# Two-helix minibinder against a putative pre-16S rRNA nuclease

The target is a putative pre-16S rRNA nuclease, a protein whose name points to a role in maturing ribosomal RNA. The chain shown may be one domain of it.

Target sequence: MKRYIALDIGDVRIGVARSDIMGIIASPLETINRKKVKSVKRIAEICKENDTNLVVVGIPKSLDGEEKRQAEKVREYIEKLKKEIENLEIIEVDERFSTVIADNILKELNKNGAIEKRKVVDKVAASIILQTYLDMKK

The site combines a strand and its neighboring loop (R18 to L29) with helical surface between I101 and Q131. Its middle is greasy: I24, I25, I105, V120, V124 and I128 offer hydrophobic side chains. Its rim is charged, with R3, R18, K117 and K123 positive and E108 and E116 negative.

The binder is an 81-residue minibinder. Its helix 1 lays I22, A25, F33, V36 and L40 along the hydrophobic middle, while helix 2 places D56, D66 and E70 near the target's basic residues.

Starting binder sequence: QESESEREREERIIRIAIEILIRFAKYMNDLRFMIVREALSTKDDELLQIASRILDTFDEIFQILDEILEKLQERLEELSQ

Backbone model:
């Protein structure tokens, strides 16, 4: 049995979540500050520490130009991950499949807000992405 | 035969424990999301810091739950051979 890792890839920070060993429950793991840490290397370490190459990534659905550009940035980052992490298996999740509560939280990620609100949202965003995938696998 | 009955009882208890822990973890995730939603409704930084500490405590609890689930799953696999 393998754990799943999920990434909420942002410009400044990447949220990381992890599943339990049975792949049923998602929980937050850490937040990577891209300005302070070589994020690709840290993600490789996380995968090794958790004995997994299964990485779930949330892809913003493009309905306008801004979301399309963000999705392109995320896919470019994924290609960088694939080049640096051997045998990486990327699983893309459409964020629109989340529950109503999870969707409301994810919408707050796209809003300008107080720094403290972003810190709270960042703690759960990756776990929402991962739980969405785990629930769809049933 | 006595040993087989003991293994069957232990396997059943482990399966029940796993089910309980998974239900508990799902309920805690629901509470986590509710805490975040309520925190987003305030502009009081002190309340946001309290919410953040509660979420950190939940993360610690999940780490313990994860360790227990892993041990239970390993034992279950041993019993199933």
């Amino acid at each position: 049995m393998k754990r799943y890792i999920a990434l909420d890839i942002g410009d400044v920070r990447i949220g990381v979540a992890r599943s339990d060993i049975m792949g049923i429950i998602a929980s937050p793991l850490e937040t990577i500050n891209r300005k302070k840490v070589k994020s690709v290397k840290r993600i490789a370490e996380i995968c090794k520490e958790n004995d997994t190459n299964l990485v779930v990534v949330g892809i913003p659905k493009s309905l306008d130009g801004e979301e399309k550009r963000q999705a392109e940035k995320v896919r470019e980052y994924i290609e960088k991950l694939k080049k640096e992490i051997e045998n990486l298996e990327i699983i893309e999740v459409d964020e629109r499949f989340s529950t109503v509560i999870a969707d409301n939280i994810l919408k707050e990620l796209n809003k300008n807000g107080a720094i403290e609100k972003r810190k709270v949202v960042d703690k759960v965003a990756a776990s929402i992405i991962l739980q969405t995938y785990l629930d769809m696998k049933k | 035969q006595e040993s087989e009955s003991e293994r069957e009882r232990e396997e059943r208890i482990i399966r029940i424990a796993i089910e309980i822990l998974i239900r508990f973890a799902k309920y805690m995730n629901d509470l986590r999301f509710m805490i975040v939603r309520e925190a987003l409704s305030t502009k009081d930084d002190e309340l946001l810091q309290i919410a953040s500490r509660i979420l950190d405590t939940f993360d610690e609890i999940f780490q313990i739950l994860d360790e227990i689930l892993e041990k239970l799953q390993e034992r279950l696999e041993e019993l199933s051979q």

The complexes are modelled, and every shift in binding described here is a prediction, not a measurement. Each variant is compared with the baseline, meaning the best design so far.

## K43D

This variant makes one change, K to D at position 43, in the loop between the binder's helices. K43 has no lasting contact with the target, though the target's K117 is nearby.

The change is predicted to be neutral, and the baseline stays as it is. D43 forms a salt bridge with K117, as opposite charges should. Elsewhere, the binder's K26 now sits near the target's K138, a like-charge pairing that may offset some of the gain.

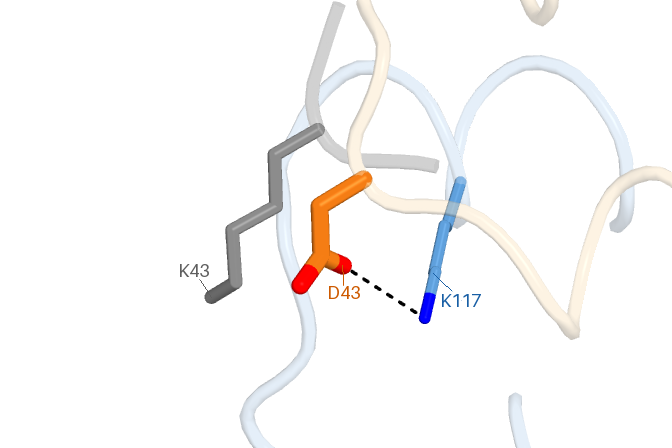
K43D in close-up beside target residue K117, with the old side chain in gray, the new one in orange and the target in blue. Dashes in these pictures mark polar contacts in a single prediction; the discussion ignores those that don't recur across predictions.

## A25P and D66G

Two changes come together: A to P at position 25 in helix 1, and D to G at position 66 in helix 2. A25 rests against the target's I25, and D66 holds salt bridges with R3 and R18.

The pair is also predicted to be neutral, so neither change is kept. P25 touches I25 and Q131, while G66, with no side chain to carry a charge, only grazes D20 and I25. The whole binder shifts, and N29 exchanges its hydrogen bond to the backbone of A26 for one to T132. New contacts may make up for the lost salt bridges, but the pair cannot show what either change does alone.

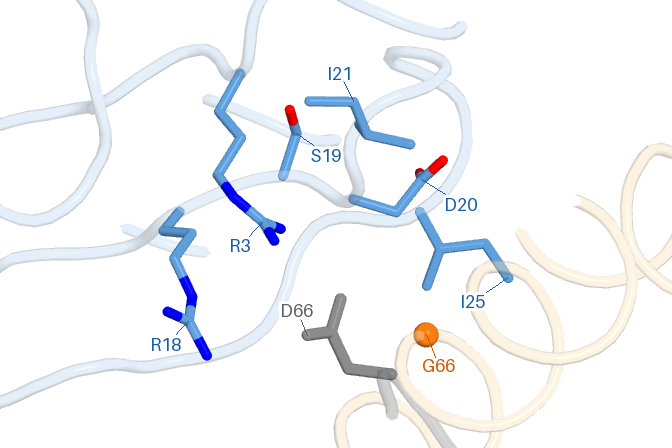
Close-up of D66G with target residues R3, R18, D20 and I25 among those drawn.

## L40H, D56P, D66N and L69V

Four changes are made: L to H at 40, D to P at 56, D to N at 66 and L to V at 69. L40 sits against the target's E108, K117 and V121, and its backbone hydrogen-bonds to K117. D56 pairs with K123, D66 pairs with R3 and R18, and L69 skims D20 and M22.

The variant is far less likely to bind, by the model, and the baseline is unchanged. No dependable placement of the binder emerges, so there are no new contacts to read. Both aspartate changes remove a negative charge that faced a basic residue, which may contribute, but four changes at once leave the cause open.

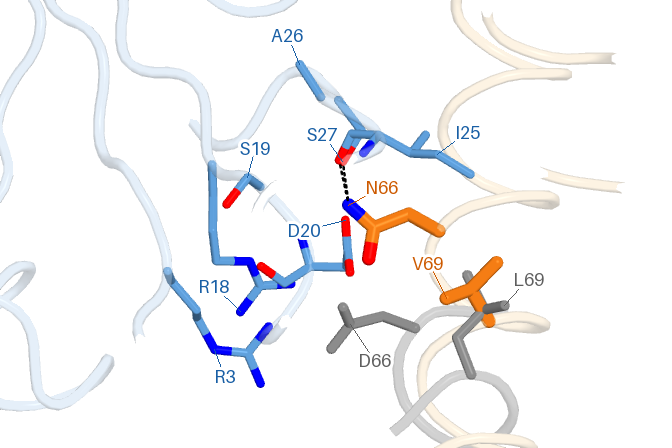
Close-up of D66N and L69V near target residues R3, R18 and D20.

## D56P and D66N

This variant has two of the previous four changes, D to P at 56 and D to N at 66, with L40 and L69 left alone. The contacts at stake are the salt bridges from D56 to K123 and from D66 to R3 and R18.

It strongly underperforms the baseline in silico, and the baseline stands. Again the binder has no trustworthy pose. The comparison is useful: this pair is enough for a large predicted loss without any change at 40 or 69. Losing two negative charges opposite basic residues is a plausible reason, and proline's poor fit within a helix is another.

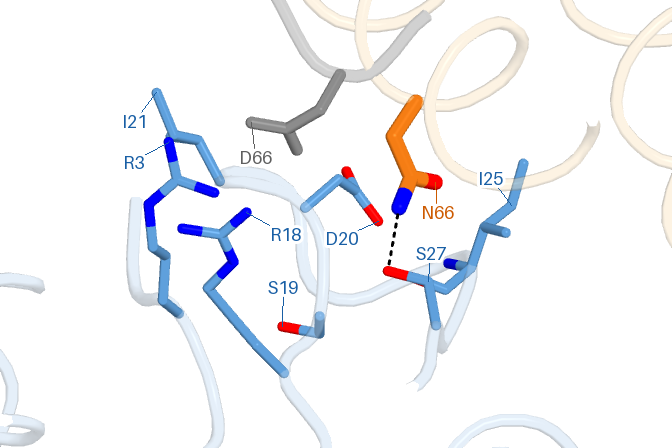
Close-up of D66N with target residues R3, R18 and D20 among those drawn.

## I22W, K26Q, L40N and S52Q

The changes are I to W at 22, K to Q at 26, L to N at 40 and S to Q at 52. I22 lies against M22, I24 and I25 of the target, and K26 against I25. L40 covers E108, K117 and V121, and S52 grazes K123.

The combination is computed to be highly unfavorable and is not carried forward. The model finds no pose worth interpreting. One likely contributor is N40, which puts a polar side chain where leucine met a partly hydrophobic surface, but the other three changes may matter as much.

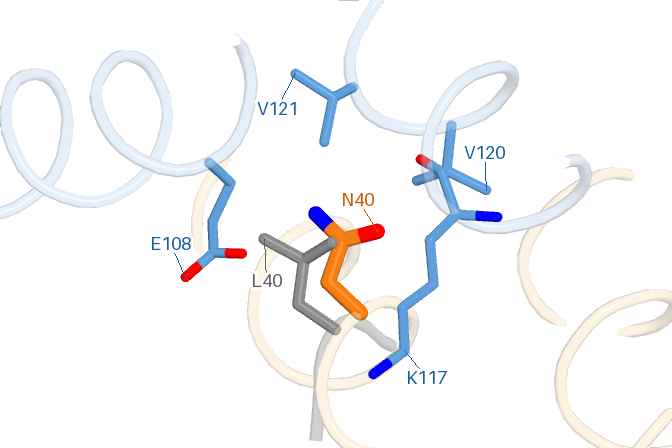
L40N laid onto the earlier design's pose, with target residues E108, K117, V120 and V121.

## D59N and F62L

Two neighboring changes fall in helix 2: D to N at 59 and F to L at 62. D59 rests on the target's P28, and F62 covers I25 and S27.

The pair outperforms the baseline in silico and becomes the new baseline. N59 keeps P28 and adds a hydrogen bond to the backbone of K123, while the smaller L62 moves to P28. R32 gains a hydrogen bond to S127, and Q63 gains one to the backbone of P28. An uncharged polar side chain at 59 seems to suit this spot, though the credit belongs to the pair.

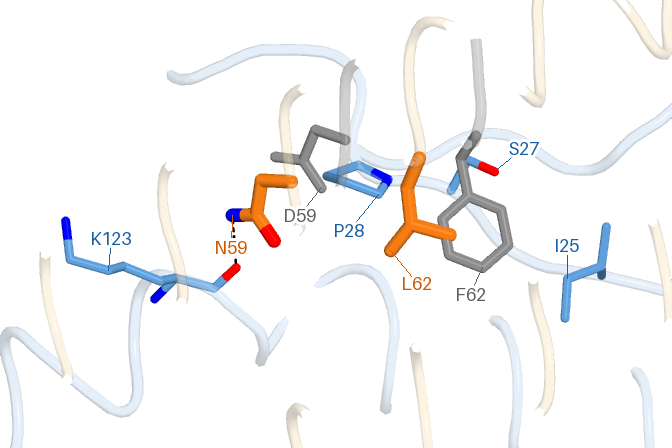
Close-up of F62L and D59N with target residues I25, S27, P28 and K123.

## Q63Y and L69Y

Both changes bring in tyrosine, from Q at 63 and from L at 69. Q63 hydrogen-bonds to the backbone of P28 and L29, and L69 rests on D20.

This variant is predicted to weaken binding severely, so the baseline holds. Y63 lies against R18 and no longer makes the backbone hydrogen bonds, while Y69 reaches I21 and M22. Nearby, N59 loses its bond to the backbone of K123 and L62 loses P28. Two bulky rings may be crowding the helix out of its earlier fit, but the pair does not say which matters more.

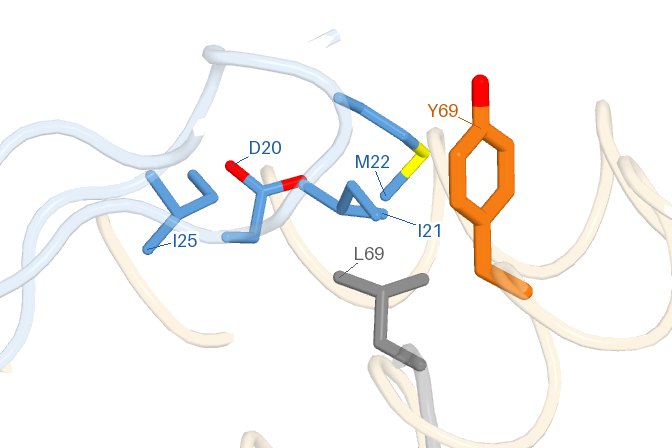
Close-up of L69Y with target residues D20, I21, M22 and I25.

## V36A

Here a single change, V to A at position 36, trims a helix 1 side chain that touches V120 and V124 in the target's hydrophobic middle.

The change is predicted to be beneficial, and A36 joins the baseline. It touches I105 and V124, while F33 now reaches V124 and S127, and R32 adds a hydrogen bond to the backbone of K123. Because nothing else changes, the gain can be assigned to this position. The smaller side chain probably lets its neighbors settle more closely.

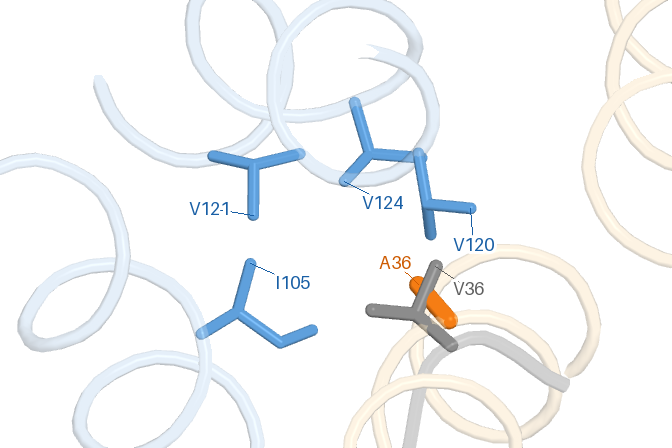
Close-up of V36A with target residues I105, V120, V121 and V124.

## R32Q, Q49P, D56N and E77D

Four changes are combined: R to Q at 32, Q to P at 49, D to N at 56 and E to D at 77. R32 touches P28 and V124 and hydrogen-bonds to S127 and to the backbone of K123. Q49 hydrogen-bonds to E116, D56 forms a salt bridge with K123, and E77 has no lasting contact.

The set is predicted to be strongly deleterious, and none of it is kept. Q32 still meets P28 and V124 but makes neither hydrogen bond, while P49 and N56 lose their contacts altogether. The likely reason is the loss of polar and charged partners at several places, with no way to rank them.

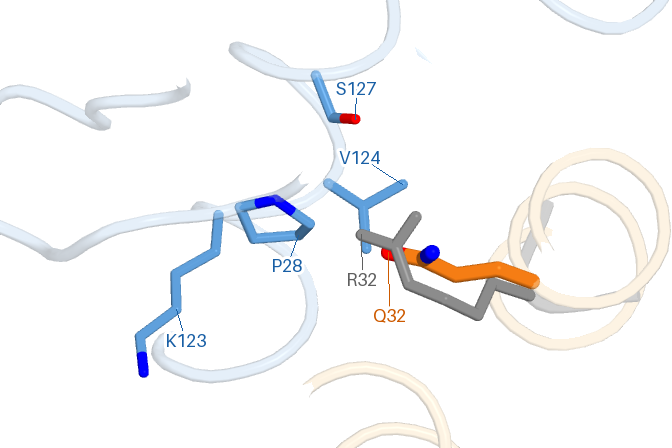
Close-up of R32Q with target residues P28, K123, V124 and S127.

## A25L and Q73M

The changes are A to L at 25 and Q to M at 73. A25 rests on the target's I25. Q73 touches I21 and M22 and hydrogen-bonds to D20 and to the backbone of I21.

The pair is less likely to bind, by the model, and the baseline remains. L25 still meets I25, and M73 keeps I21 and M22 but gives up both hydrogen bonds. Methionine cannot replace glutamine's polar contacts, which may explain the loss, although A25L is not ruled out here.

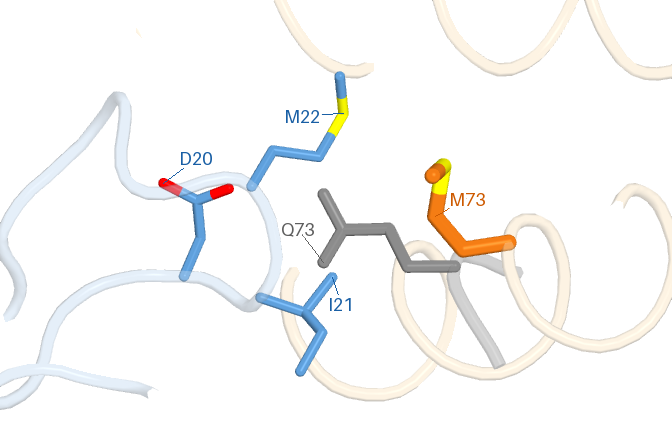
Close-up of Q73M with target residues D20, I21 and M22.

## F33Y and A36D

Both changes are in helix 1, F to Y at 33 and A to D at 36. F33 lies against V124, S127 and I128, and A36 against I105 and V124.

The pair is computed to be markedly unfavorable, leaving the baseline in place. No reliable pose results. A36D puts a negative charge against hydrophobic side chains, a likely problem, while the effect of the added tyrosine hydroxyl cannot be separated from it.

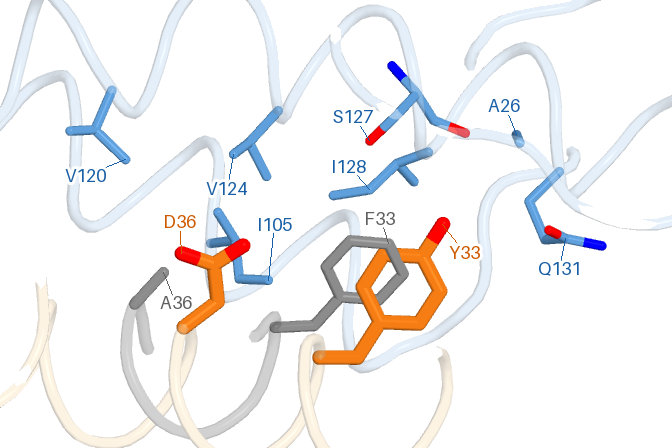
Close-up of F33Y and A36D with target residues I105, V124, S127 and I128 among those drawn.

## F33K, A39S, L40I and Q63E

This variant changes F to K at 33, A to S at 39, L to I at 40 and Q to E at 63. F33 covers V124, S127 and I128, and A39 skims V120. L40 spans I105, E108, K117, V120 and V121, and Q63 hydrogen-bonds to the backbone of P28 and L29.

Binding is predicted to weaken greatly, and the baseline does not move. Once more the binder cannot be placed with confidence. A lysine in place of phenylalanine sets a charge against a hydrophobic patch, the most obvious mismatch of the four, though not a proven cause.

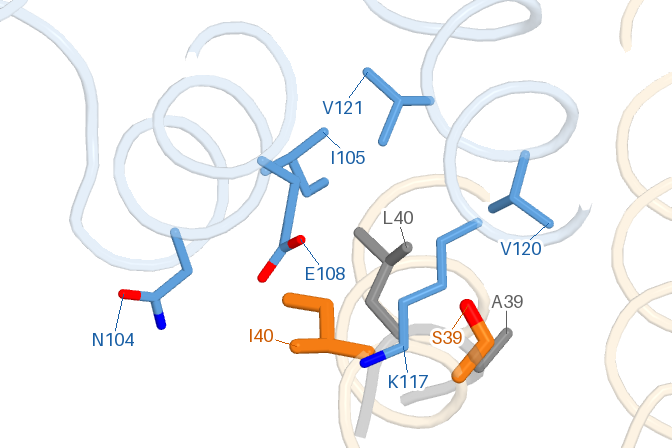
L40I and A39S laid onto the earlier design's pose, with target residues I105, E108, K117 and V120 among those drawn.

## I22L, A25L, K43D and E70T

Four changes arrive together: I to L at 22, A to L at 25, K to D at 43 and E to T at 70. I22 touches I24 and I25, A25 touches I25, K43 touches nothing lasting, and E70 forms salt bridges with R3 and R18.

The combination is computed to be favorable and becomes the new baseline. L22 and L25 keep their predecessors' contacts, D43 pairs with K117, and T70 hydrogen-bonds to R3 in place of the salt bridges. A larger hydrophobic side chain at 25 and an opposite charge at 43 both fit their surroundings, but the gain cannot be divided. K43D is neutral alone in the starting design, and A25L appears earlier in a losing pair.

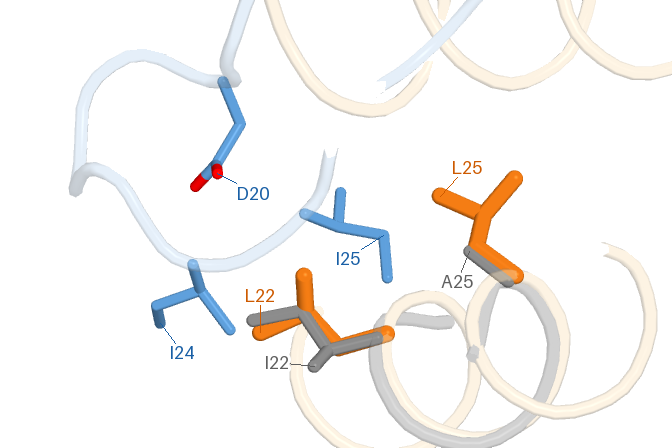
Close-up of I22L and A25L with target residues D20, I24 and I25.

## A39L and Q73M

The changes are A to L at 39 and Q to M at 73. A39 only skims V120, while Q73 rests on D20, I21 and M22 and hydrogen-bonds to D20 and to the backbone of I21.

The pair falls far below the baseline in silico and is dropped. L39 finds no lasting contact, and M73 again keeps I21 and M22 without the hydrogen bonds. That repeated loss of polarity may contribute, but the size of the drop could equally reflect leucine's extra bulk at 39.

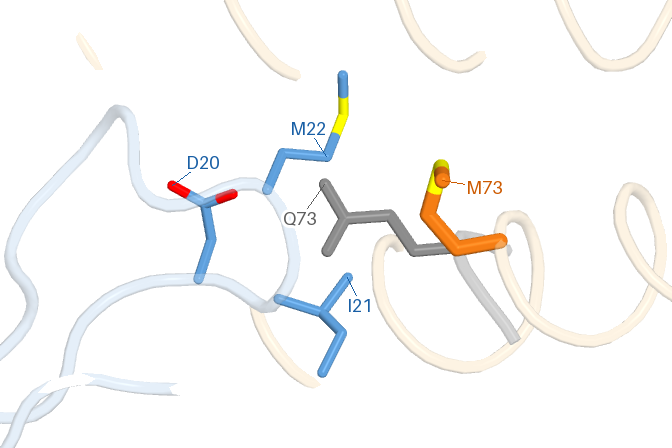
Close-up of Q73M in the A39L variant, with target residues D20, I21 and M22.

## K26R

One change swaps K for R at position 26 in helix 1, keeping the positive charge. K26 barely reaches the target's I25.

The outcome is predicted to be neutral, and K26 stays in the baseline. R26 rests on I25 and forms a salt bridge with D135, so the model shows more contact without a better ranking. The contacts do not explain why the additions bring no gain.

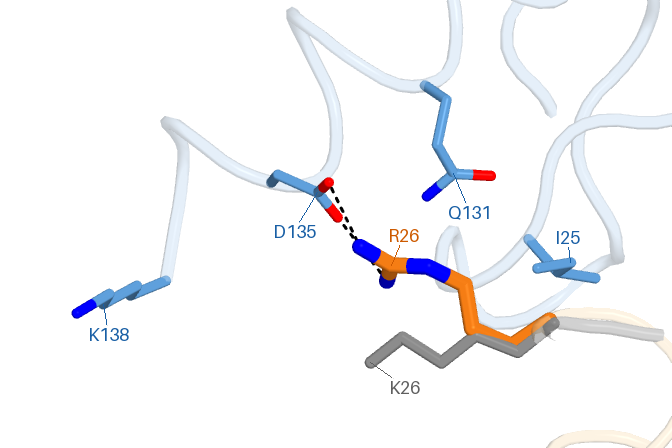
Close-up of K26R with target residues I25, Q131, D135 and K138.

## R32V, R37W, D45N and T70K

The four changes are R to V at 32, R to W at 37, D to N at 45 and T to K at 70. R32 touches P28 and V124 and hydrogen-bonds to S127 and the backbone of K123. R37 lies against I101 and I105, D45 against E116, and T70 hydrogen-bonds to R3.

This set is predicted to be heavily deleterious, and the baseline is retained. V32 just grazes V124, W37 adds N104 to its contacts, N45 still meets E116, and K70 sits near R3. Losing arginine's polar contacts and bringing two positive charges together are both plausible causes.

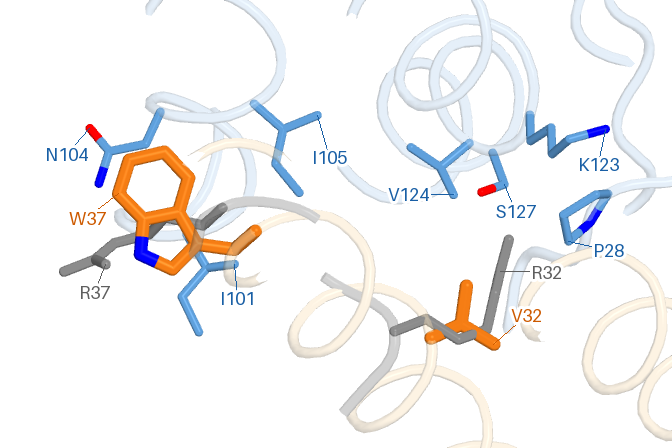
Close-up of R37W and R32V with target residues P28, I101, I105 and S127 among those drawn.

## R32I

This variant tests position 32 alone, R to I. R32 still has its contacts with P28 and V124 and its hydrogen bonds to S127 and the backbone of K123.

The change is predicted to weaken binding, and R32 is kept. I32 only brushes V124, and L55 also loses K123. Isoleucine has no polar group to replace arginine's hydrogen bonds, the likeliest reason. With no companion change, the loss belongs to this position.

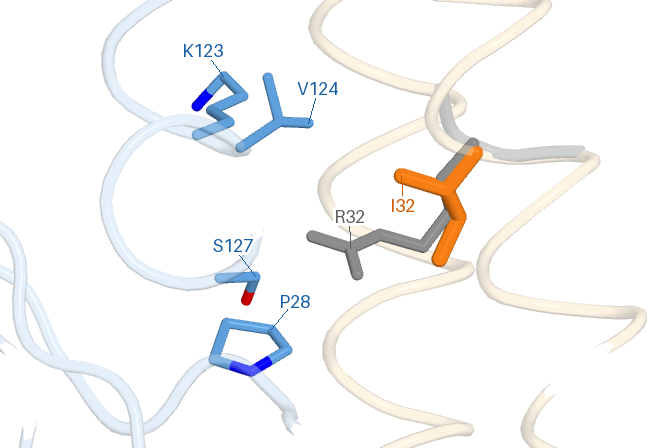
Close-up of R32I with target residues P28, K123, V124 and S127.

## E74R

A single change, E to R at position 74, reverses the charge near the end of helix 2. E74 just touches the target's I21.

The model rates it as neutral, so E74 remains. R74 rests more fully on I21 but comes close to R3, which has the same charge. Those two effects may roughly cancel.

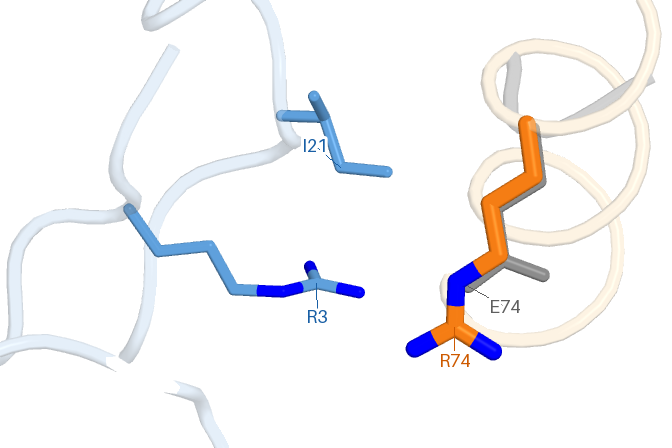
Close-up of E74R with target residues R3 and I21.

## K26I, N59T, T70D and Q73F

Four changes are made: K to I at 26, N to T at 59, T to D at 70 and Q to F at 73. K26 skims I25, N59 touches P28 and hydrogen-bonds to the backbone of K123, and T70 hydrogen-bonds to R3. Q73 hydrogen-bonds to D20 and the backbone of I21.

The variant is much less likely to bind, by the model, and the baseline is unchanged. I26 gains I24 and I25, and D70 forms a salt bridge with R3. Against that, T59 and F73 lose their predecessors' hydrogen bonds, and L22 loses I24 and I25. The lost polar contacts may outweigh the gains, but the changes cannot be separated.

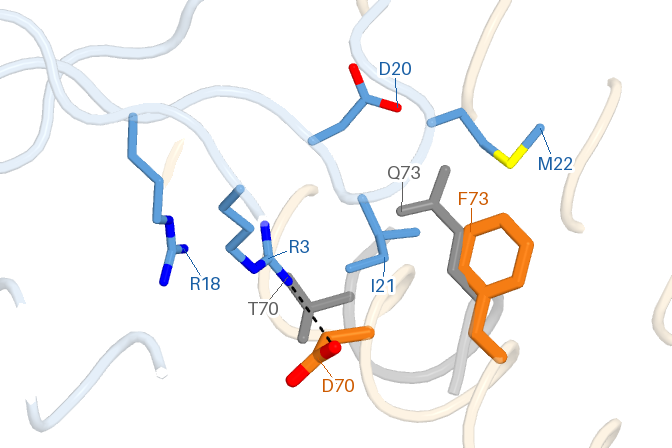
Close-up of Q73F and T70D with target residues R3, D20, I21 and M22 among those drawn.

## The best design

The best design is the baseline set by I22L, A25L, K43D and E70T, which also carries D59N, F62L and V36A. It is predicted to bind far better than the starting design.

Final binder sequence: QESESEREREERIIRIAIEILLRFLKYMNDLRFMIAREALSTDDDELLQIASRILDTFNEILQILDEILTKLQERLEELSQ

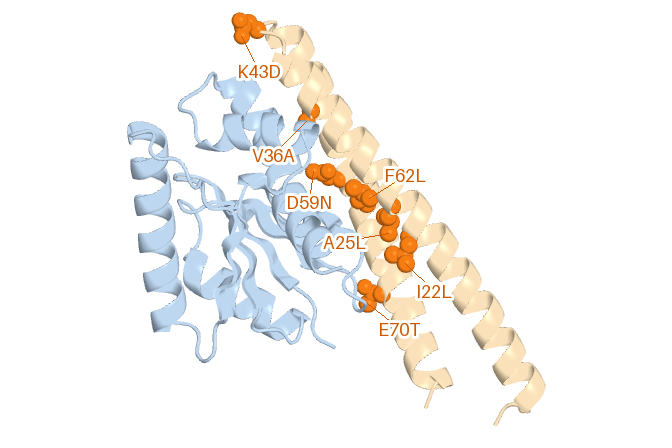
The whole final complex, with the target in pale blue, the binder in pale orange and the side chains that differ from the start as orange spheres.

## What this target wants from a binder

The predictions favor a hydrophobic face on helix 1. Leucines at 22 and 25 meet I24 and I25, F33 covers V124 and I128, and L40 spans I105, V120 and V121. Polar or charged replacements at 33 and 40 appear only in losing groups, so avoiding them is sensible but not proven. Size matters too: alanine at 36 is the one clear single-change gain, and aspartate there appears in a pair with a large predicted loss.

Position 32 is the best-supported polar contact. Arginine reaches P28, V124, S127 and the backbone of K123, and isoleucine alone is predicted to be worse. Glutamine and valine also lose, though in company.

Helix 2 favors polar side chains matched to their partners. N59 and Q63 hydrogen-bond to target backbone, and Q73 does so while also bonding to D20. Every variant that replaces Q73 with a hydrophobic residue loses, always alongside other changes. D56 suits K123, and its replacements likewise fail only in groups. D66 faces R18, but its role is less certain, because D66G is neutral when paired with A25P.

Acidic D43 suits K117, although the change is neutral alone. At position 70, threonine belongs to a winning set, while lysine and aspartate belong to losing ones. Positions 26 and 74 tolerate arginine without gain. In general, the predictions favor keeping positive charge away from R3, and polar groups away from the hydrophobic middle unless they find a partner, as R32 does.